# Designing a minibinder against uridylate kinase

The surface this binder covered on uridylate kinase from Tropheryma whipplei was rich in positive charge. A helix bearing arginines and a lysine lay beside a strand and loops that supplied more arginines, a glutamate and a glutamine.

Target sequence: MASRRVLLKLSGESFGGGAPLVDPDVVSAIASEIVRVSKTIQIAIVVGGGNYFRGAELSRRGMARDRADYMGMLGTVINALALQDFLEQAGGDTRVQSAISMSQVAELYVPRRAERHLTKGRVVIFAAGAGMPYFSTDTVAVQRALEIKADIVLIAKNGVDGVYTDDPQINPNAKKIYKITYREALERGLRVVDSAALGLCMEHGLPMRVFGMESLRDAVSGLKVGTELSQ

Starting binder, 81 residues: MWKLRDMDAFPEGDMVEVYFTFKDENNNLKDVLFEYPRDISEKKRDELMEEHFNFLKEKFGVDREDFDRRWEPELEYLRRQ

Predicted complex (target, then binder):
Amino acid sequence: MASRRVLLKLSGESFGGGAPLVDPDVVSAIASEIVRVSKTIQIAIVVGGGNYFRGAELSRRGMARDRADYMGMLGTVINALALQDFLEQAGGDTRVQSAISMSQVAELYVPRRAERHLTKGRVVIFAAGAGMPYFSTDTVAVQRALEIKADIVLIAKNGVDGVYTDDPQINPNAKKIYKITYREALERGLRVVDSAALGLCMEHGLPMRVFGMESLRDAVSGLKVGTELSQ
Amino acid sequence: MWKLRDMDAFPEGDMVEVYFTFKDENNNLKDVLFEYPRDISEKKRDELMEEHFNFLKEKFGVDREDFDRRWEPELEYLRRQ
């Protein structure tokens, strides 16, 4: 029986509202939902590091962009280790793989090895982004999903529950889109996920779902929440 | 002191790759890769794997019962590939 394989992207902000930067109660709740679903669905996770540093913000303040991006990658390692601990406390079996060699904290990223972990029911957490600057974490999530042959990329958002026709904070007539093609999203300039990530999914026919964190269990379980993007 | 954490096999082109991951008390991870051609007989595969077990026993103190318990499910998986 072939199990469904999902790549879940979690932002660093999902781990807390900034005080504390990693809220144990929030992360524990996230971990419990993931472990429950992981019993029947193969789950790989890309975590962001924006709760510590945002590369664009540091770069705006004069830091070299590549250095800011490496700092963000290190933040993702911190978040990956935190998530691993909470997943294991919830009864999950986990592995962290890093794009940067860090043998004391994580194994090196090897996609065929990640697939093996997943088929054994282990949750795999990818850290350190692409291991090089200039890639968004959404683009990294798509790339990792392709490399491990995931069936879908699940992008969890804070403060929004899908893709809208316009910014709903500004335009009260903005409407939630439930299904849209990558071509149409790109042509309309709908920017909930960067265009590189959308283009990569379009080229390879990889489905994507964008949803609010409140719907995490439903999304990972395969329910149609938020916005579905496809070819 | 190194303890065997994982044994993970998978086909890779014309080869089977078997990763052995060890973990020590300080959380250091060490990987050992073993590979063999996919097209050899099960008898020859078992001979090569026995030689590798002896290497792991000498270098890391791997236990026979633990090794066999981990290897049997990998063989089942490989047969379905």

All structures and binding effects described here were predicted by computation, and none was measured. Each mutant was built on and compared with the best design up to that point, called the parent.

Mutant 1. The binder received tyrosine in place of Arg5, isoleucine in place of Met7 and methionine in place of Phe34. Arg5 had formed a salt bridge with target Glu107 but lay against target Arg95 and near Arg113. Met7 had a backbone hydrogen bond to target Lys120, and Phe34 had no steady contact. The modeled complex suggested tighter binding, and this mutant became the parent. Tyr5 rested against Arg95 and hydrogen-bonded to it, Ile7 kept the backbone bond, and Met34 stayed off the target. Relief of charge repulsion may have helped, though no mutation was tested alone.

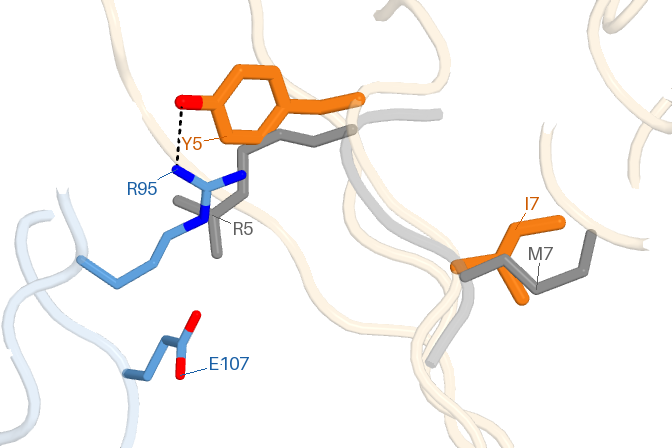
Tyrosine in place of Arg5 and isoleucine in place of Met7, with old side chains gray, new ones orange, and target Arg95 and Glu107 blue. Only one of the repeated predictions is pictured each time, with dashes for its possible hydrogen bonds; a bond that most other predictions lack is treated as absent in the text.

Mutant 2. Glutamine went in place of Asp6, a first-strand residue that formed salt bridges with target Arg95 and Arg122 while lying near Glu107. Predicted affinity was severely compromised. No reliable bound arrangement emerged, plausibly because a neutral amide could not replace the acid's attraction to the arginines.

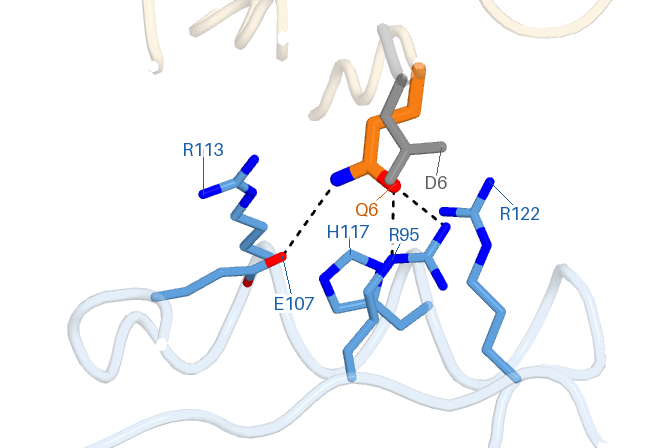
Glutamine in place of Asp6, with target Arg95, Glu107, Arg113, His117 and Arg122.

Mutant 3. Asparagine in place of Asp6 altered the same partner of target Arg95 and Arg122. The binder was predicted to hold on far more loosely than the parent. Its position on the target was uncertain. Since asparagine nearly matches aspartate in size, lost charge was the likeliest explanation for both amides.

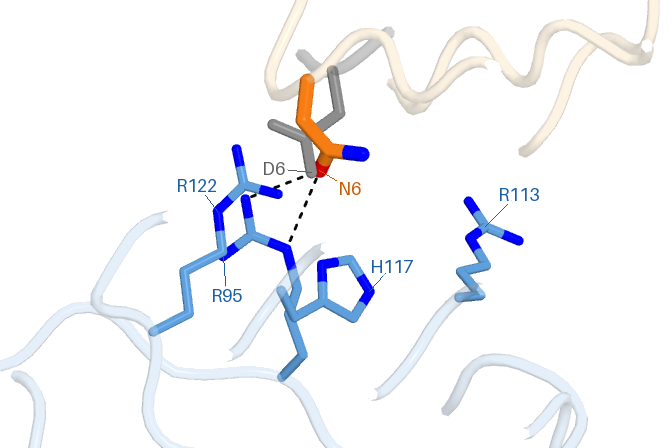
Asparagine in place of Asp6, with target Arg95, Arg113, His117 and Arg122.

Mutant 4. This mutant carried leucine in place of Thr21 and methionine in place of Glu74. Thr21, on the second strand, had hydrogen-bonded to target Arg113, while Glu74, on the second helix, formed salt bridges with target Arg116 and Lys120. When both mutations entered the parent, computed binding declined sharply. The new contacts could not be trusted. Hydrophobic side chains cannot make those polar bonds, so either loss might have been responsible.

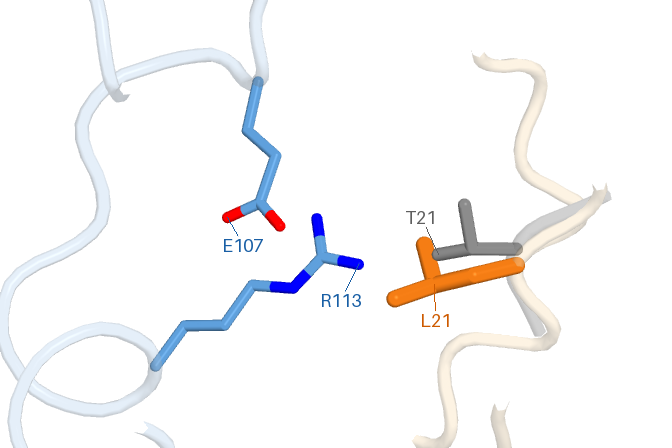
Leucine in place of Thr21, overlaid on the parent's pose, with target Glu107 and Arg113.

Mutant 5. Histidine went in place of Asn27, a third-strand residue that only grazed target Gln104. Engagement with the target was expected to be enhanced, and the mutation was carried forward. His27 also just brushed Gln104, and binder Asp8 now lay near the like-charged target Glu107. These contacts did not explain the gain.

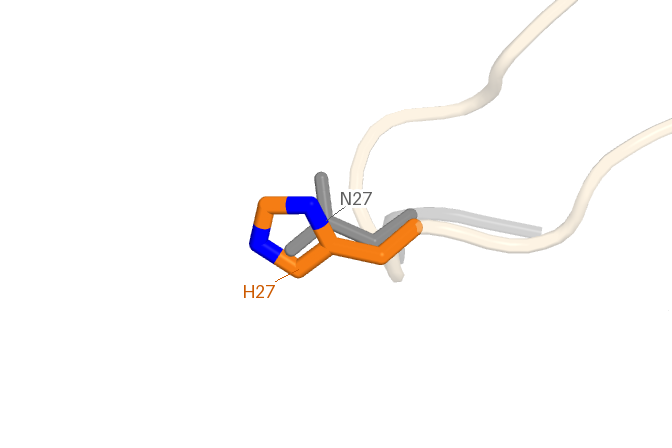
Histidine in place of Asn27, with no target residue close enough to draw.

Mutant 6. The binder took phenylalanine in place of Ala9, methionine in place of Glu12 and tryptophan in place of Glu74. Ala9 had a backbone hydrogen bond to target Arg116, Glu12 lightly touched target Arg112, and Glu74 paired with target Arg116 and Lys120. Modeling suggested that the mutations greatly loosened binding. No convincing complex formed. Removing acids and adding bulk probably suited this basic helix poorly, though the effects could not be separated.

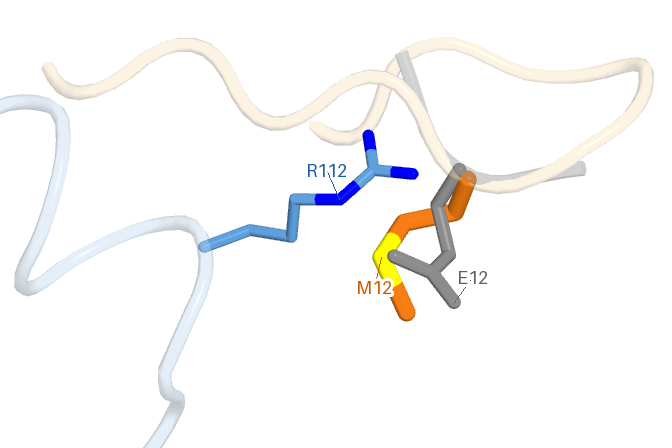
Methionine in place of Glu12, overlaid on the parent's pose, with target Arg112.

Mutant 7. Glutamate went in place of Asn28, which lay against target Gln104 and hydrogen-bonded to it from the third strand. Predicted affinity was essentially unaltered, and the parent stayed. Glu28 only skimmed Gln104, so either the hydrogen bond mattered little here or the added negative charge made up for it.

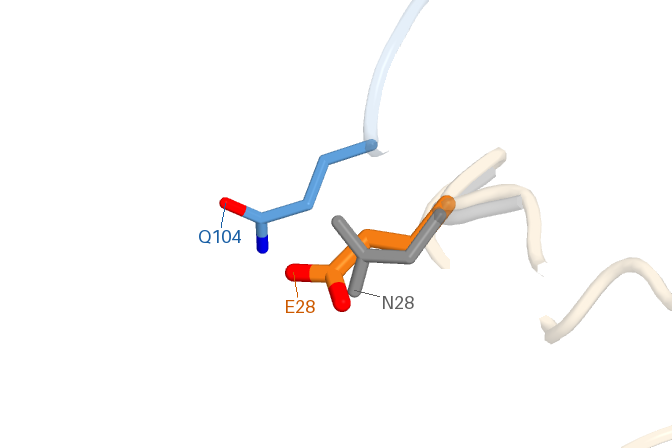
Glutamate in place of Asn28, with target Gln104.

Mutant 8. Aspartate went in place of Asn54, a first-helix residue without lasting target contact. The binder was predicted to hold on about as tightly as the parent, which was retained. Asp54 also stayed clear of the target, presumably leaving its charge no partner there.

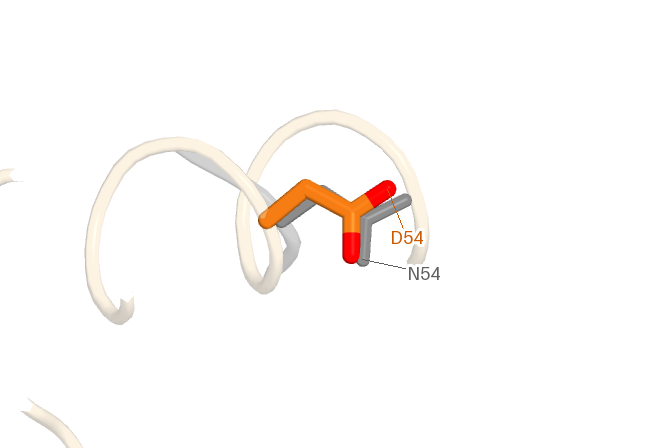
Aspartate in place of Asn54, with no target residue close enough to draw.

Mutant 9. Arginine went in place of both Leu29 and Glu74. Leu29 had rested on target Ala106 and shared a backbone hydrogen bond with target Gln104, while Glu74 bridged to target Arg116 and Lys120. With these mutations in the parent, modeled binding fell steeply. The binder could not be placed with confidence. Charge reversal beside the basic helix was a likely cause, although losing the leucine's packing could also have contributed.

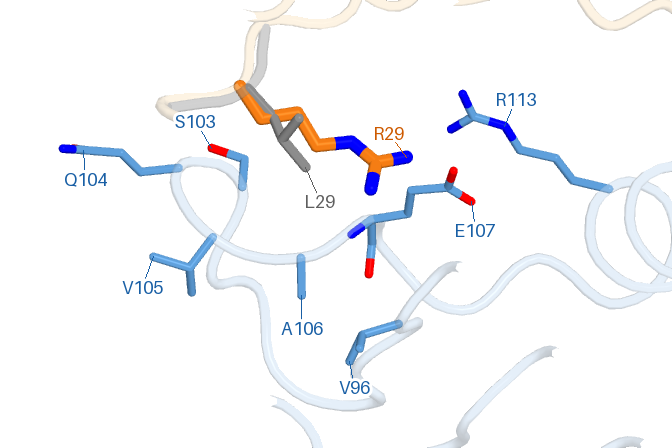
Arginine in place of Leu29, overlaid on the parent's pose, with target Val96, Ser103 through Glu107, and Arg113.

Mutant 10. Phenylalanine went in place of Asp8, which sat near target Glu107 and formed salt bridges with target Arg113, Lys120 and Arg122. Engagement was expected to be badly impaired. No dependable binding geometry was found, probably because a bulky, uncharged ring could not satisfy that cluster of positive charges.

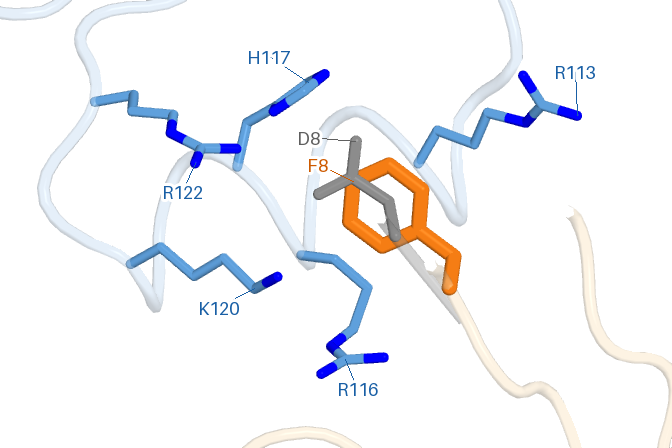
Phenylalanine in place of Asp8, with target Arg113, Arg116, His117, Lys120 and Arg122.

Mutant 11. Tyrosine went in place of Phe55, a first-helix residue with no consistent target contact. The modeled complex suggested little change in binding, so the parent stood. Tyr55 made no steady contact either, and its added hydroxyl apparently offered the interface nothing.

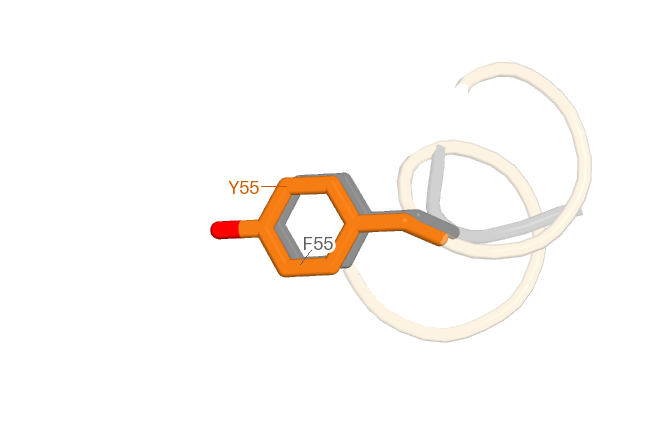
Tyrosine in place of Phe55, with no target residue close enough to draw.

Mutant 12. This mutant combined valine in place of Ile7 with glutamate in place of Asp31. Ile7 had the backbone bond to target Lys120, and Asp31, on the third strand, had a salt bridge with target Arg113. Predicted affinity improved, and both mutations joined the parent. Both interactions survived, although Glu31 came near target Glu107. Binder Asp8 and Leu29 gained packing against target Arg113 and Gln104, respectively, while binder Phe10 lost its packing against target Val110. The pair may have let the interface settle more snugly.

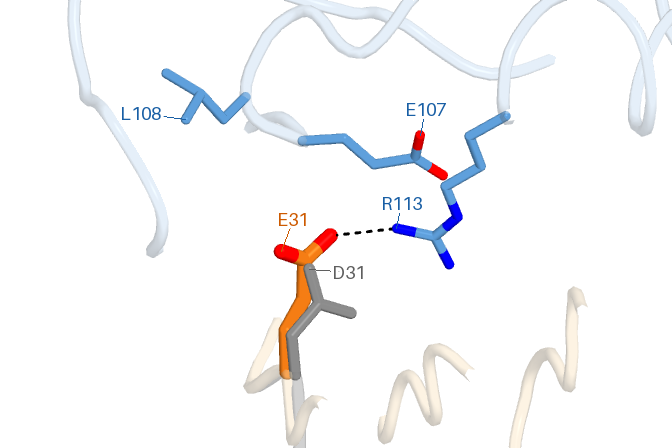
Glutamate in place of Asp31, with target Glu107, Leu108 and Arg113.

Mutant 13. Glutamate in place of Asn28 came with tyrosine in place of Phe55. Asn28 had leaned on and hydrogen-bonded to target Gln104, while Phe55 was off the interface. The binder was predicted to hold on more loosely than the parent. Glu28 scarcely reached Gln104, and Tyr55 found no target partner. Each mutation had been neutral alone, so the combination or the newer parent may have made the difference.

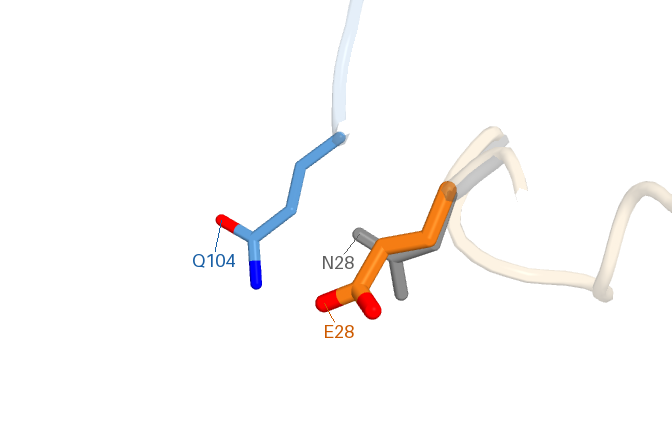
Glutamate in place of Asn28, with target Gln104.

Mutant 14. Glutamate in place of Asn28, the partner of target Gln104, came with aspartate in place of Glu42, a first-helix residue lacking steady target contact. When the pair entered the parent, computed binding declined. Asp42 remained off the interface, and this time Glu28 kept a hydrogen bond to Gln104, though without the packing. Loss of that bond therefore could not explain both this decline and the previous one.

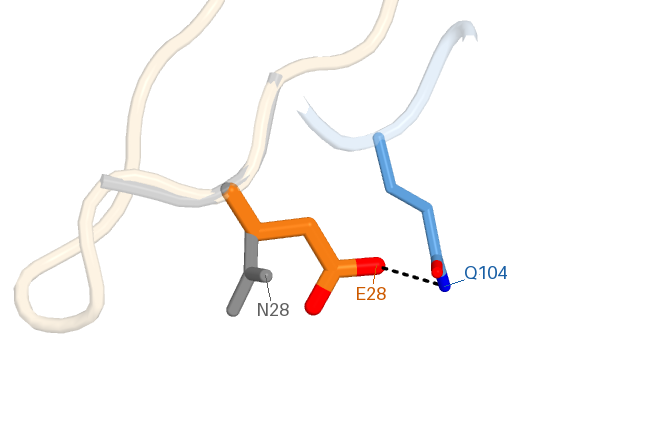
Glutamate in place of Asn28, beside target Gln104.

Mutant 15. The binder received glutamate in place of Asp8 and tyrosine in place of Asn28. Asp8 had paired with target Arg113, Lys120 and Arg122, and Asn28 with target Gln104. Engagement was expected to be greatly impaired. Glu8 kept the Arg113 salt bridge and hydrogen-bonded to target His117 but lost Lys120 and Arg122, while Tyr28 merely brushed Gln104. Hydrogen bonds from binder Val7 to Lys120 and binder Thr21 to Arg113 also vanished. The longer acid may have fitted poorly, although the tyrosine could have shared the blame.

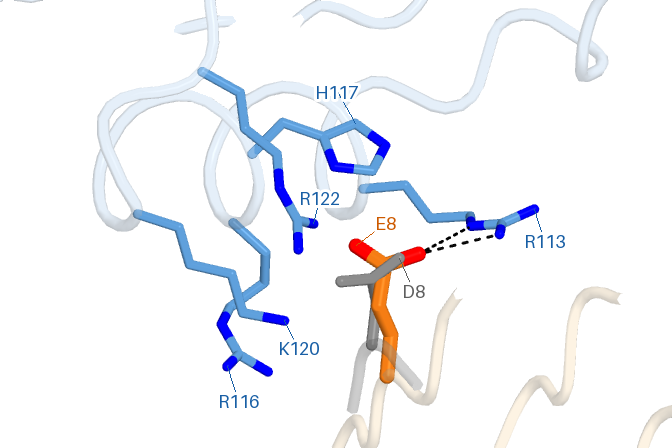
Glutamate in place of Asp8, with target Arg113, Arg116, His117, Lys120 and Arg122.

The best design was mutant 12, predicted to bind far better than the start. It carried Tyr5, Val7, His27, Glu31 and Met34.

Final sequence: MWKLYDVDAFPEGDMVEVYFTFKDENHNLKEVLMEYPRDISEKKRDELMEEHFNFLKEKFGVDREDFDRRWEPELEYLRRQ

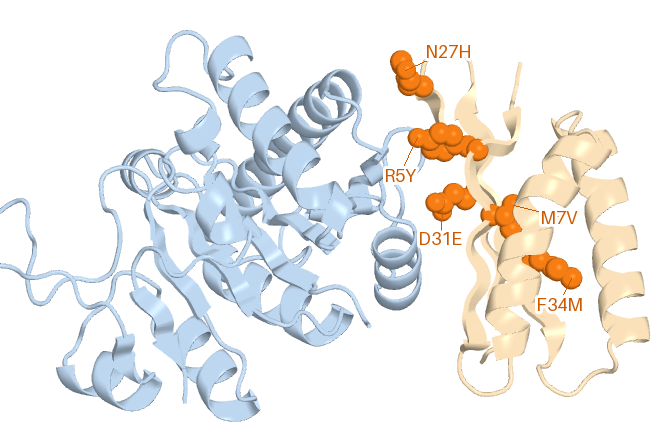
The final complex, with the target pale blue, the binder pale orange and side chains that differ from the start as orange spheres.

Overall, the predictions favored well-placed acids facing the target's basic residues: binder Asp6 against Arg95 and Arg122, Asp8 against Arg113, Lys120 and Arg122, Glu12 against Arg112, Glu31 against Arg113, and Glu74 against Arg116 and Lys120. Single mutations supported this most directly for Asp6 and Asp8. Around the acids, the binder's aromatic Tyr5, Phe10, Tyr19 and Tyr77 lay against target arginines, Thr21 hydrogen-bonded to target Arg113, and binder positions 7, 9 and 11 made backbone hydrogen bonds. A small amide at binder position 28 and a leucine at 29 suited the target's Gln104 loop. The predictions argued against neutralizing Asp6 or putting a bulky ring at position 8 and, from combined mutations only, against lengthening Asp8 or replacing Glu74 with a hydrophobic or positive side chain.